# Design review: a minibinder for Clostridium PTS sugar transporter subunit IIA

Target, PTS sugar transporter subunit IIA: MNNNIGFLLLGHGSFASGVKSALDILKIENENLELVDFHYSNSINELDKKIDNALLRVSEYNYVIILCDLFGGTPFNRIMMSIIDNQERYNVLCGINLPIVIEALIKYKDFSTASELVNHLKGIFNNTLVDGIQ

Starting binder: MKKFKTAQELLDALNEGVTTPEGQTVEFGLDAANITKEDFLEDLLFTFYLFNKIREENGKEPKYDPEDVDDEMLDEMFKAYLEKMKEKQ

Co-folded model of the target and the binder:
């Protein structure tokens, strides 16, 4: 299936693979989702190589939405440096959570552009943190 | 003219961070333990760019200038960073 939008999830430690693990248990299709984990033992060179390989794996999509655990963290900085000369193809969201990733993967086919999906995700974000007791 | 005269002044400013128009505070977020001085400098300069862009979005003058970071300042900042990363062990 050729999809217009691909996703690249980056984070510290096992954040990216941990989110994928949750998606798999929830049976949410994620064939258009690539992952980069930045572990304590990784050098910057190793992280850069992981990022470059992930960007190659999403090269078939017209748009790529990059999902980062933290704004201004090392994974964020390295991916931003890597895409700085080609930003029109990319959108970057930071501080994401599992509900946002789920919504992105369920709804992306409803949107023609990544910017429209990003606006949707930003619009629902405040509703994703719920006081479970009230 | 240098806006930051010491490594500690610049580090303090970076750790204080900048606030986006939406009200979120963004701090110096470099957190790689396995990093060369050259990679540290590269990340530092990107942080300057990012923080200055956020300041511009708030109608403020740029504050972080690559010319403030000579070799001595870089060495001091990198040493302090590596010591900080040891403490996070």
């Amino acid at each position: 299936m050729n999809n217009n939008i691909g996703f690249l999830l980056l984070g510290h430690g096992s954040f990216a693979s941990g989110v994928k693990s949750a998606l798999d248990i929830l049976k949410i299709e994620n064939e258009n989702l690539e992952l980069v984990d930045f572990h304590y033992s990784n050098s910057i060179n190793e992280l850069d190589k992981k990022i470059d390989n992930a960007l190659l794996r999403v090269s078939e999509y017209n748009y790529v939405i990059i999902l980062c655990d933290l704004f201004g963290g090392t994974p964020f900085n390295r991916i931003m440096m890597s895409i700085i000369d080609n930003q029109e193809r990319y959108n970057v969201l930071c501080g994401i959570n599992l509900p946002i990733v789920i919504e992105a993967l369920i709804k992306y086919k409803d949107f023609s552009t990544a910017s429209e999906l990003v606006n949707h995700l930003k619009g629902i974000f405040n509703n994703t943190l719920v006081d479970g007791i009230q | 003219m240098k806006k930051f005269k010491t490594a500690q002044e610049l580090l303090d400013a970076l750790n204080e961070g900048v606030t986006t128009p939406e009200g979120q505070t963004v701090e110096f977020g470099l957190d790689a333990a396995n990093i060369t001085k050259e990679d540290f400098l590269e990340d530092l300069l990107f942080t300057f760019y990012l923080f200055n862009k956020i300041r511009e979005e708030n109608g403020k003058e740029p504050k972080y200038d690559p010319e403030d970071v000579d070799d001595e300042m870089l060495d001091e900042m990198f040493k302090a960073y590596l010591e900080k990363m040891k403490e996070k062990q």

All structures and effects on binding described here are computed predictions, not measurements.

## Trial 1: V26→I + L30→Y

Binder V26, in the second strand, rests against target F71, while loop residue L30 grazes target G72 and T74. Set against the starting design, the variant has superior predicted binding and becomes the running best.

I26 still meets target F71, and Y30 makes no lasting contact. Binder D31 settles against target T74, while A32 leaves target I44 and E42 leaves target M81. The benefit may be indirect, and neither substitution can be credited alone.

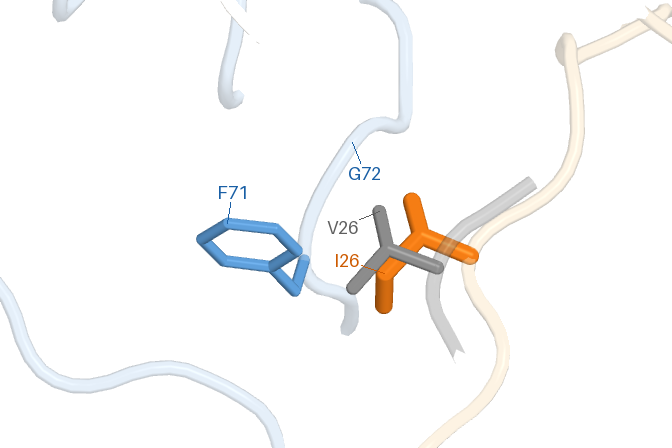
V26→I beside target F71 and G72, with the old side chain gray, the new one orange and target residues blue. These views use one predicted model apiece and draw its polar contacts as dashes; the description keeps to bonds found in a majority of the models.

## Trial 2: D31→S + N34→F

In the binder's loop, D31 hydrogen-bonds to target H12 and T74, while N34 lies against target S43 and pairs backbones with target I44. With these substitutions, we can expect far looser binding.

The variant has no reliable placement and is dropped. Serine may be too short to replace the carboxylate's bonds, or phenylalanine may fit poorly against the target's polar loop.

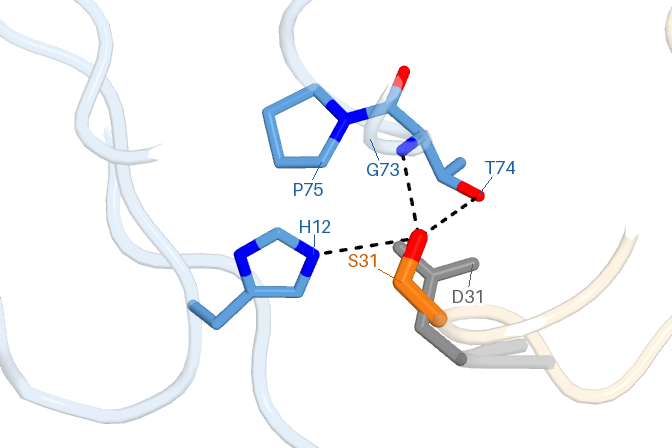
D31→S near target H12, G73, T74 and P75.

## Trial 3: N34→E + E42→L + L50→W

Binder N34 touches target S43 and I44. In the binder's second helix, E42 forms a salt bridge with target R78, and L50 contacts target F71 and F76. Predicted binding moves sharply downward from the running best, which stays.

The docking is uncertain, so contacts cannot explain this. Leucine cannot keep the salt bridge, and tryptophan may crowd the target's rings.

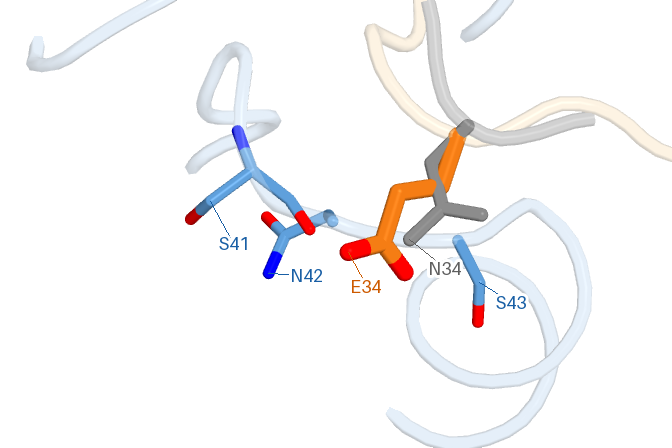
N34→E overlaid on the earlier design's pose, near target S41, N42 and S43.

## Trial 4: D31→R + A32→E

Binder D31 bonds to target H12 and T74, and its neighbor A32 touches target F38. The variant is predicted to associate far less readily than the running best and is set aside.

No dependable complex emerges. Two long, charged side chains may not fit where short ones sat, and arginine also reverses the charge at position 31.

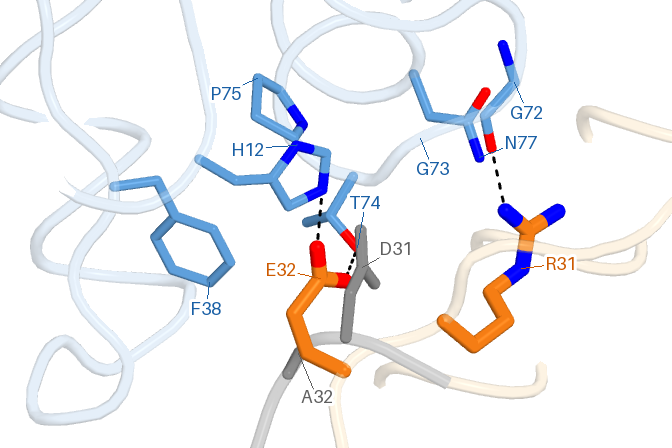
D31→R + A32→E among target H12, F38, G72, G73, T74, P75 and N77.

## Trial 5: I35→S

Binder loop residue I35 leans on target I44. The calculation suggests much poorer binding, so isoleucine stays.

S35 finds no steady partner, and binder N34 loses its backbone bond to target I44. Binder A32 shifts from target F38 to I44. Isoleucine's hydrophobic bulk probably both covers the target and positions the loop.

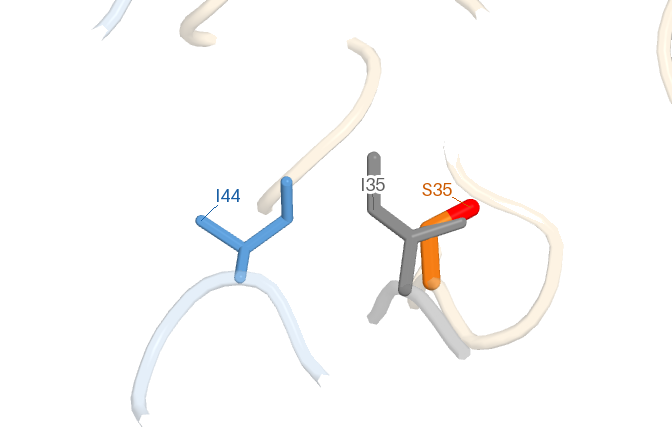
I35→S beside target I44.

## Trial 6: F46→Y

Binder F46, in the second helix, lies across target N77, M80 and M81. The bottom line is essentially unaffected predicted binding, and the running best keeps F46.

Y46 touches the same residues, suggesting that the ring does the work and the hydroxyl adds little.

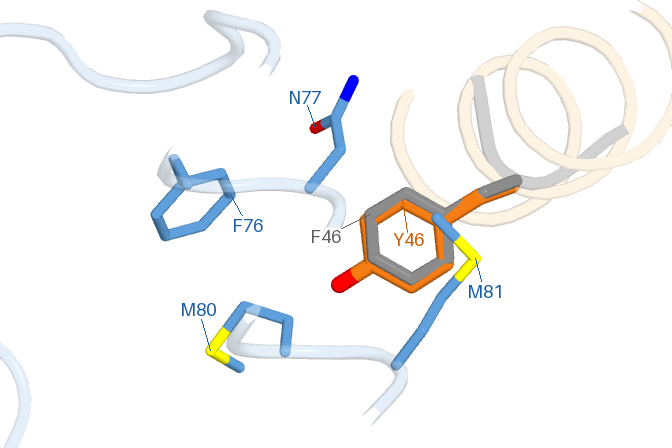
F46→Y near target F76, N77, M80 and M81.

## Trial 7: D39→E

Binder D39, also in the second helix, sits against target I44. Compared with the running best, the variant's computed binding is superior, and E39 is carried forward.

E39 keeps that contact, and binder N34 gains a hydrogen bond to the backbone of target Y40. The extra methylene may fit the hydrophobic neighbor better while preserving the charge.

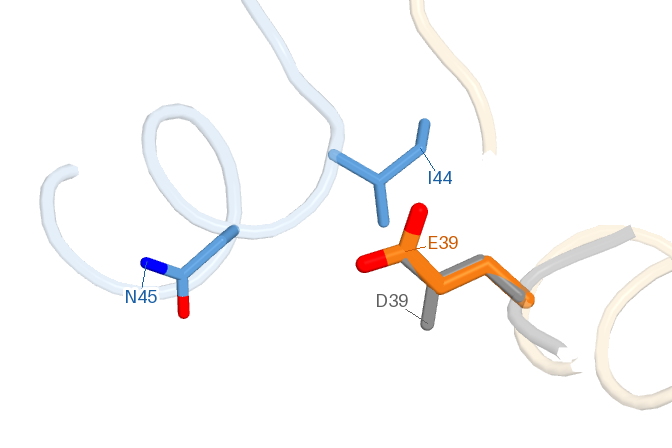
D39→E beside target I44 and N45.

## Trial 8: I26→T + D31→H + F46→H

Binder I26 touches target F71, D31 bonds to target H12 and T74, and F46 covers target N77, M80 and M81. Introducing all three substitutions gives much looser predicted binding, and none is kept.

The binder cannot be placed with confidence. Losing the carboxylate could be responsible, as could making two hydrophobic contacts more polar.

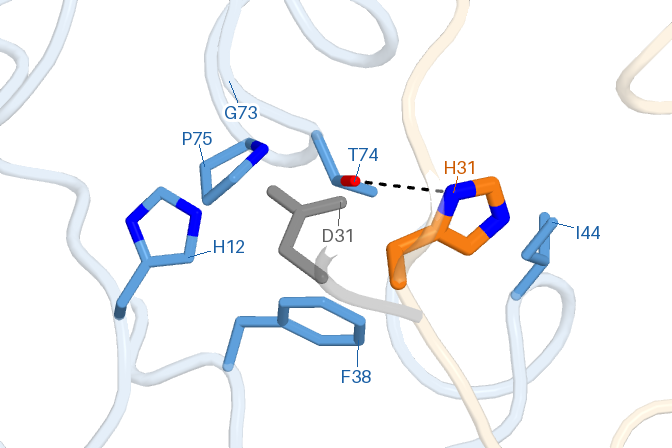
D31→H among target H12, F38, I44, G73, T74 and P75.

## Trial 9: F46→N

A small amide replaces the binder ring that spans target N77, M80 and M81. Modelled binding moves steeply downward relative to the running best, so F46 remains.

N46 hydrogen-bonds to target N77 and touches M81 but no longer reaches M80. Given that tyrosine is tolerated, the likely need is a broad ring surface, which a new hydrogen bond does not replace.

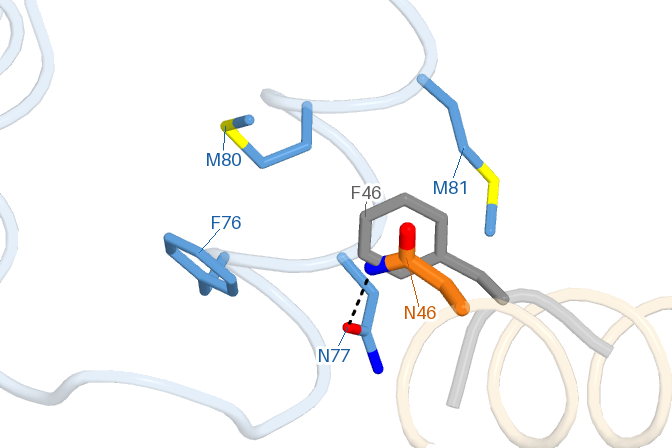
F46→N near target F76, N77, M80 and M81.

## Trial 10: I26→V + A33→V + D43→Q

Binder I26 meets target F71, loop residue A33 meets target Y40, and helix residue D43 forms a salt bridge with target R78. The variant is expected to associate more readily than the running best, and replaces it.

Both valines keep their positions' partners. Q43 hydrogen-bonds to target T74 and R78, while binder N34 loses its bond to target Y40. Glutamine's longer reach or V33's larger surface may help, but their effects are not separated.

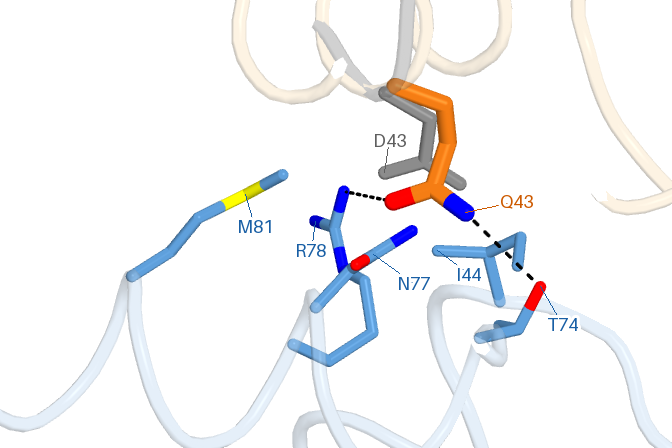
D43→Q among target I44, T74, N77, R78 and M81.

## Trial 11: Q24→E + I35→R

Binder Q24, in the second strand, contacts target F71, and I35 contacts target I44. The prediction points to much poorer binding, leaving the running best unchanged.

No trustworthy arrangement is found. Both substitutions put charge beside hydrophobic residues, and the serine result suggests that losing I35 could be enough.

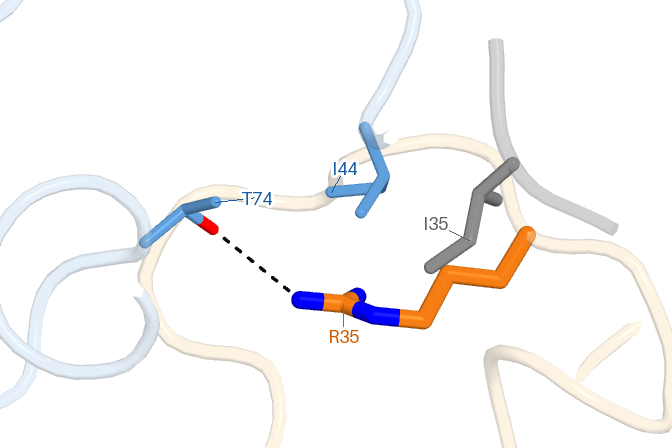
I35→R near target I44 and T74.

## Trial 12: A32→G + E39→R + E42→Y

Binder A32 touches target F38, E39 touches target I44, and E42 pairs with target R78. The computed verdict is far poorer binding, and the variant is discarded.

Its position on the target is unresolved. Glycine may loosen the loop, and a less acidic helix may be a worse match for target R78.

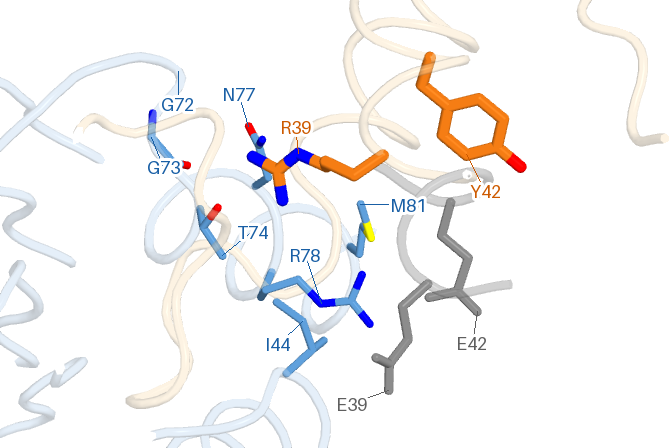
E39→R + E42→Y overlaid on the earlier design's pose, with target I44, T74, N77, R78 and M81 among the residues drawn.

## Trial 13: V26→I + I35→M + E42→M

Binder V26, I35 and E42 engage target F71, I44 and R78, respectively. Against the running best, predicted binding is far inferior, so nothing carries forward.

I26 and M35 keep their partners, but M42 only brushes target R78, and binder N34 loses its backbone bond to target I44. Since earlier running bests tolerate I26, the lost salt bridge and altered loop are likelier causes.

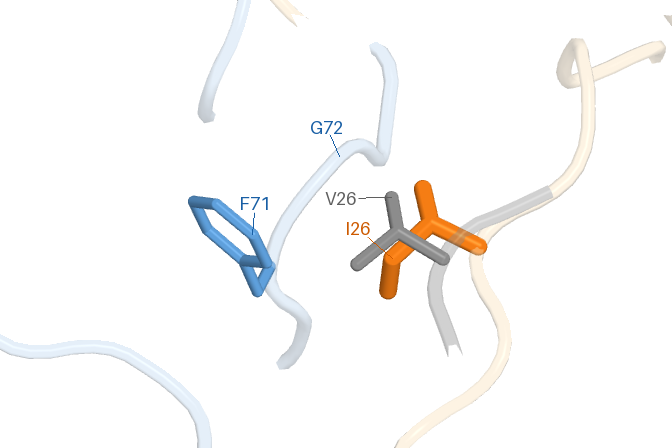
V26→I beside target F71 and G72.

## Trial 14: A32→T + E42→H + Q89→F

Binder A32 meets target F38, E42 pairs with target R78, and the terminal Q89 hydrogen-bonds to target Y40. With this set, we expect much looser binding, and the running best stands.

T32 keeps its contact, H42 merely skims target M81, and F89 has no steady partner. Binder Q43 also releases target R78. These polar losses apparently outweigh new bonds from binder N34 to the backbone of target Y40 and N42.

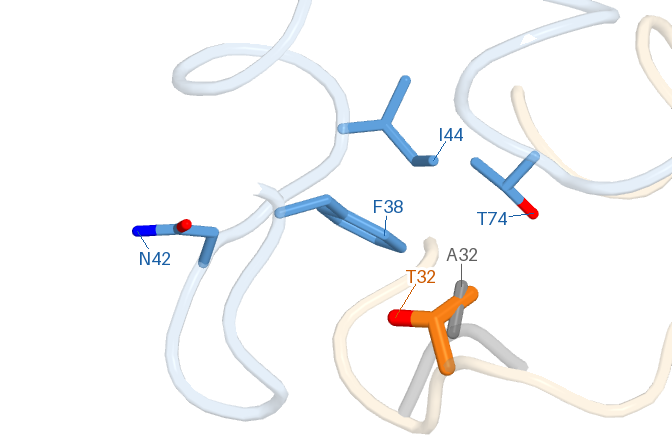
A32→T near target F38, N42, I44 and T74.

## Trial 15: A32→Y + E42→Q

Binder A32 sits on target F38, and E42 offsets the charge of target R78. Predicted binding falls well below that of the running best, which is retained.

Y32 reaches target F38 and I44, but binder V33 leaves target Y40 and binder N34 loses its backbone pairing. Q42 hardly contacts target R78 or M81. The ring may displace the loop, and a neutral amide cannot form the salt bridge.

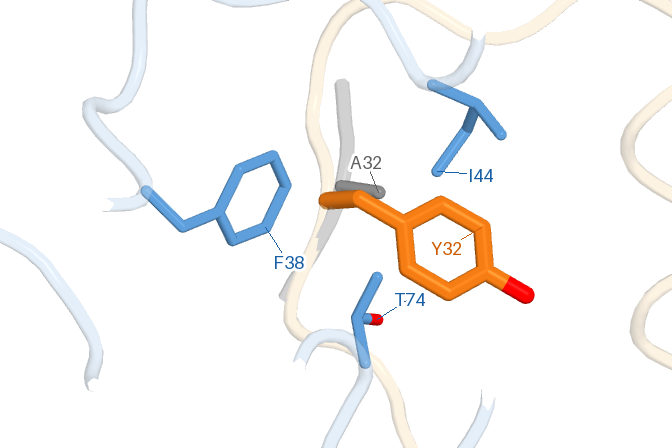
A32→Y near target F38, I44 and T74.

## Trial 16: Q43→L + Q89→I

Binder Q43 hydrogen-bonds to target T74 and R78, and Q89 to target Y40. The upshot is poorer predicted binding, so both glutamines stay.

L43 only grazes target N77, and I89 makes no consistent contact. Neither side chain can hydrogen-bond, which probably explains the decline.

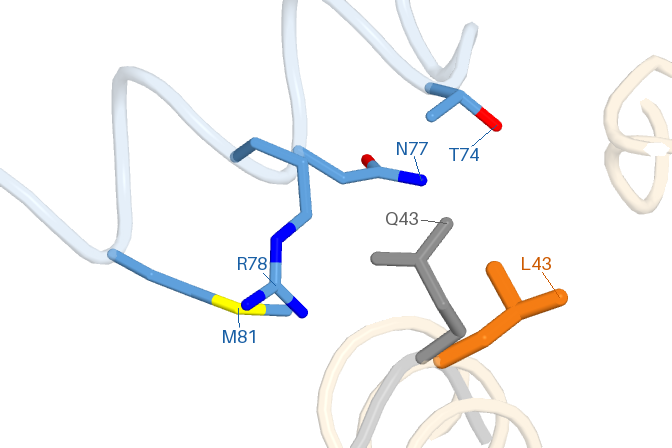
Q43→L near target T74, N77, R78 and M81.

## L30→Y + A33→V + D39→E + D43→Q

The overall best comes from trial 10. It has a confidently modelled interface and is predicted to bind far better than the starting design.

Final binder: MKKFKTAQELLDALNEGVTTPEGQTVEFGYDAVNITKEEFLEQLLFTFYLFNKIREENGKEPKYDPEDVDDEMLDEMFKAYLEKMKEKQ

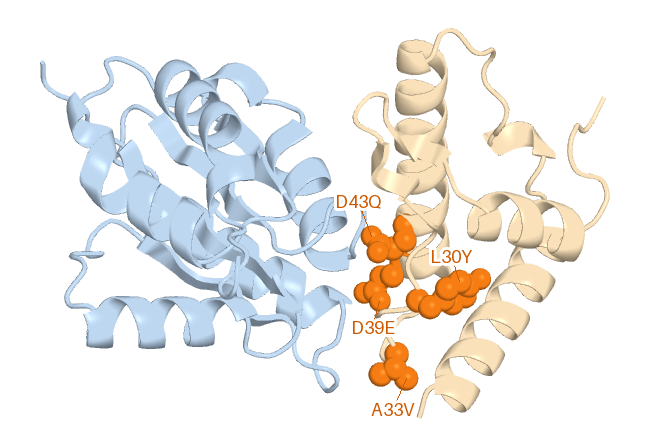
The final complex, with the target pale blue, the binder pale orange and side chains that differ from the start as orange spheres.

The predictions favor hydrophobic cover in three places: binder I35 on target I44, phenylalanine or tyrosine at binder position 46 over target M80 and M81, and binder V26, L50 and I54 around target F71. Single substitutions support the first two, where small polar replacements are very costly. A single substitution also favors glutamate over aspartate at binder position 39.

The favored polar contacts are binder D31 with target H12 and T74, E42 with target R78, Q43 with target T74 and R78, and Q89 with target Y40. Every variant lacking D31 or E42 has much poorer predicted binding, although each carries other substitutions too. On that shared evidence, the predictions favor keeping both carboxylates and a small alanine at binder position 32, and avoiding loop changes that break the backbone bond between binder N34 and target I44.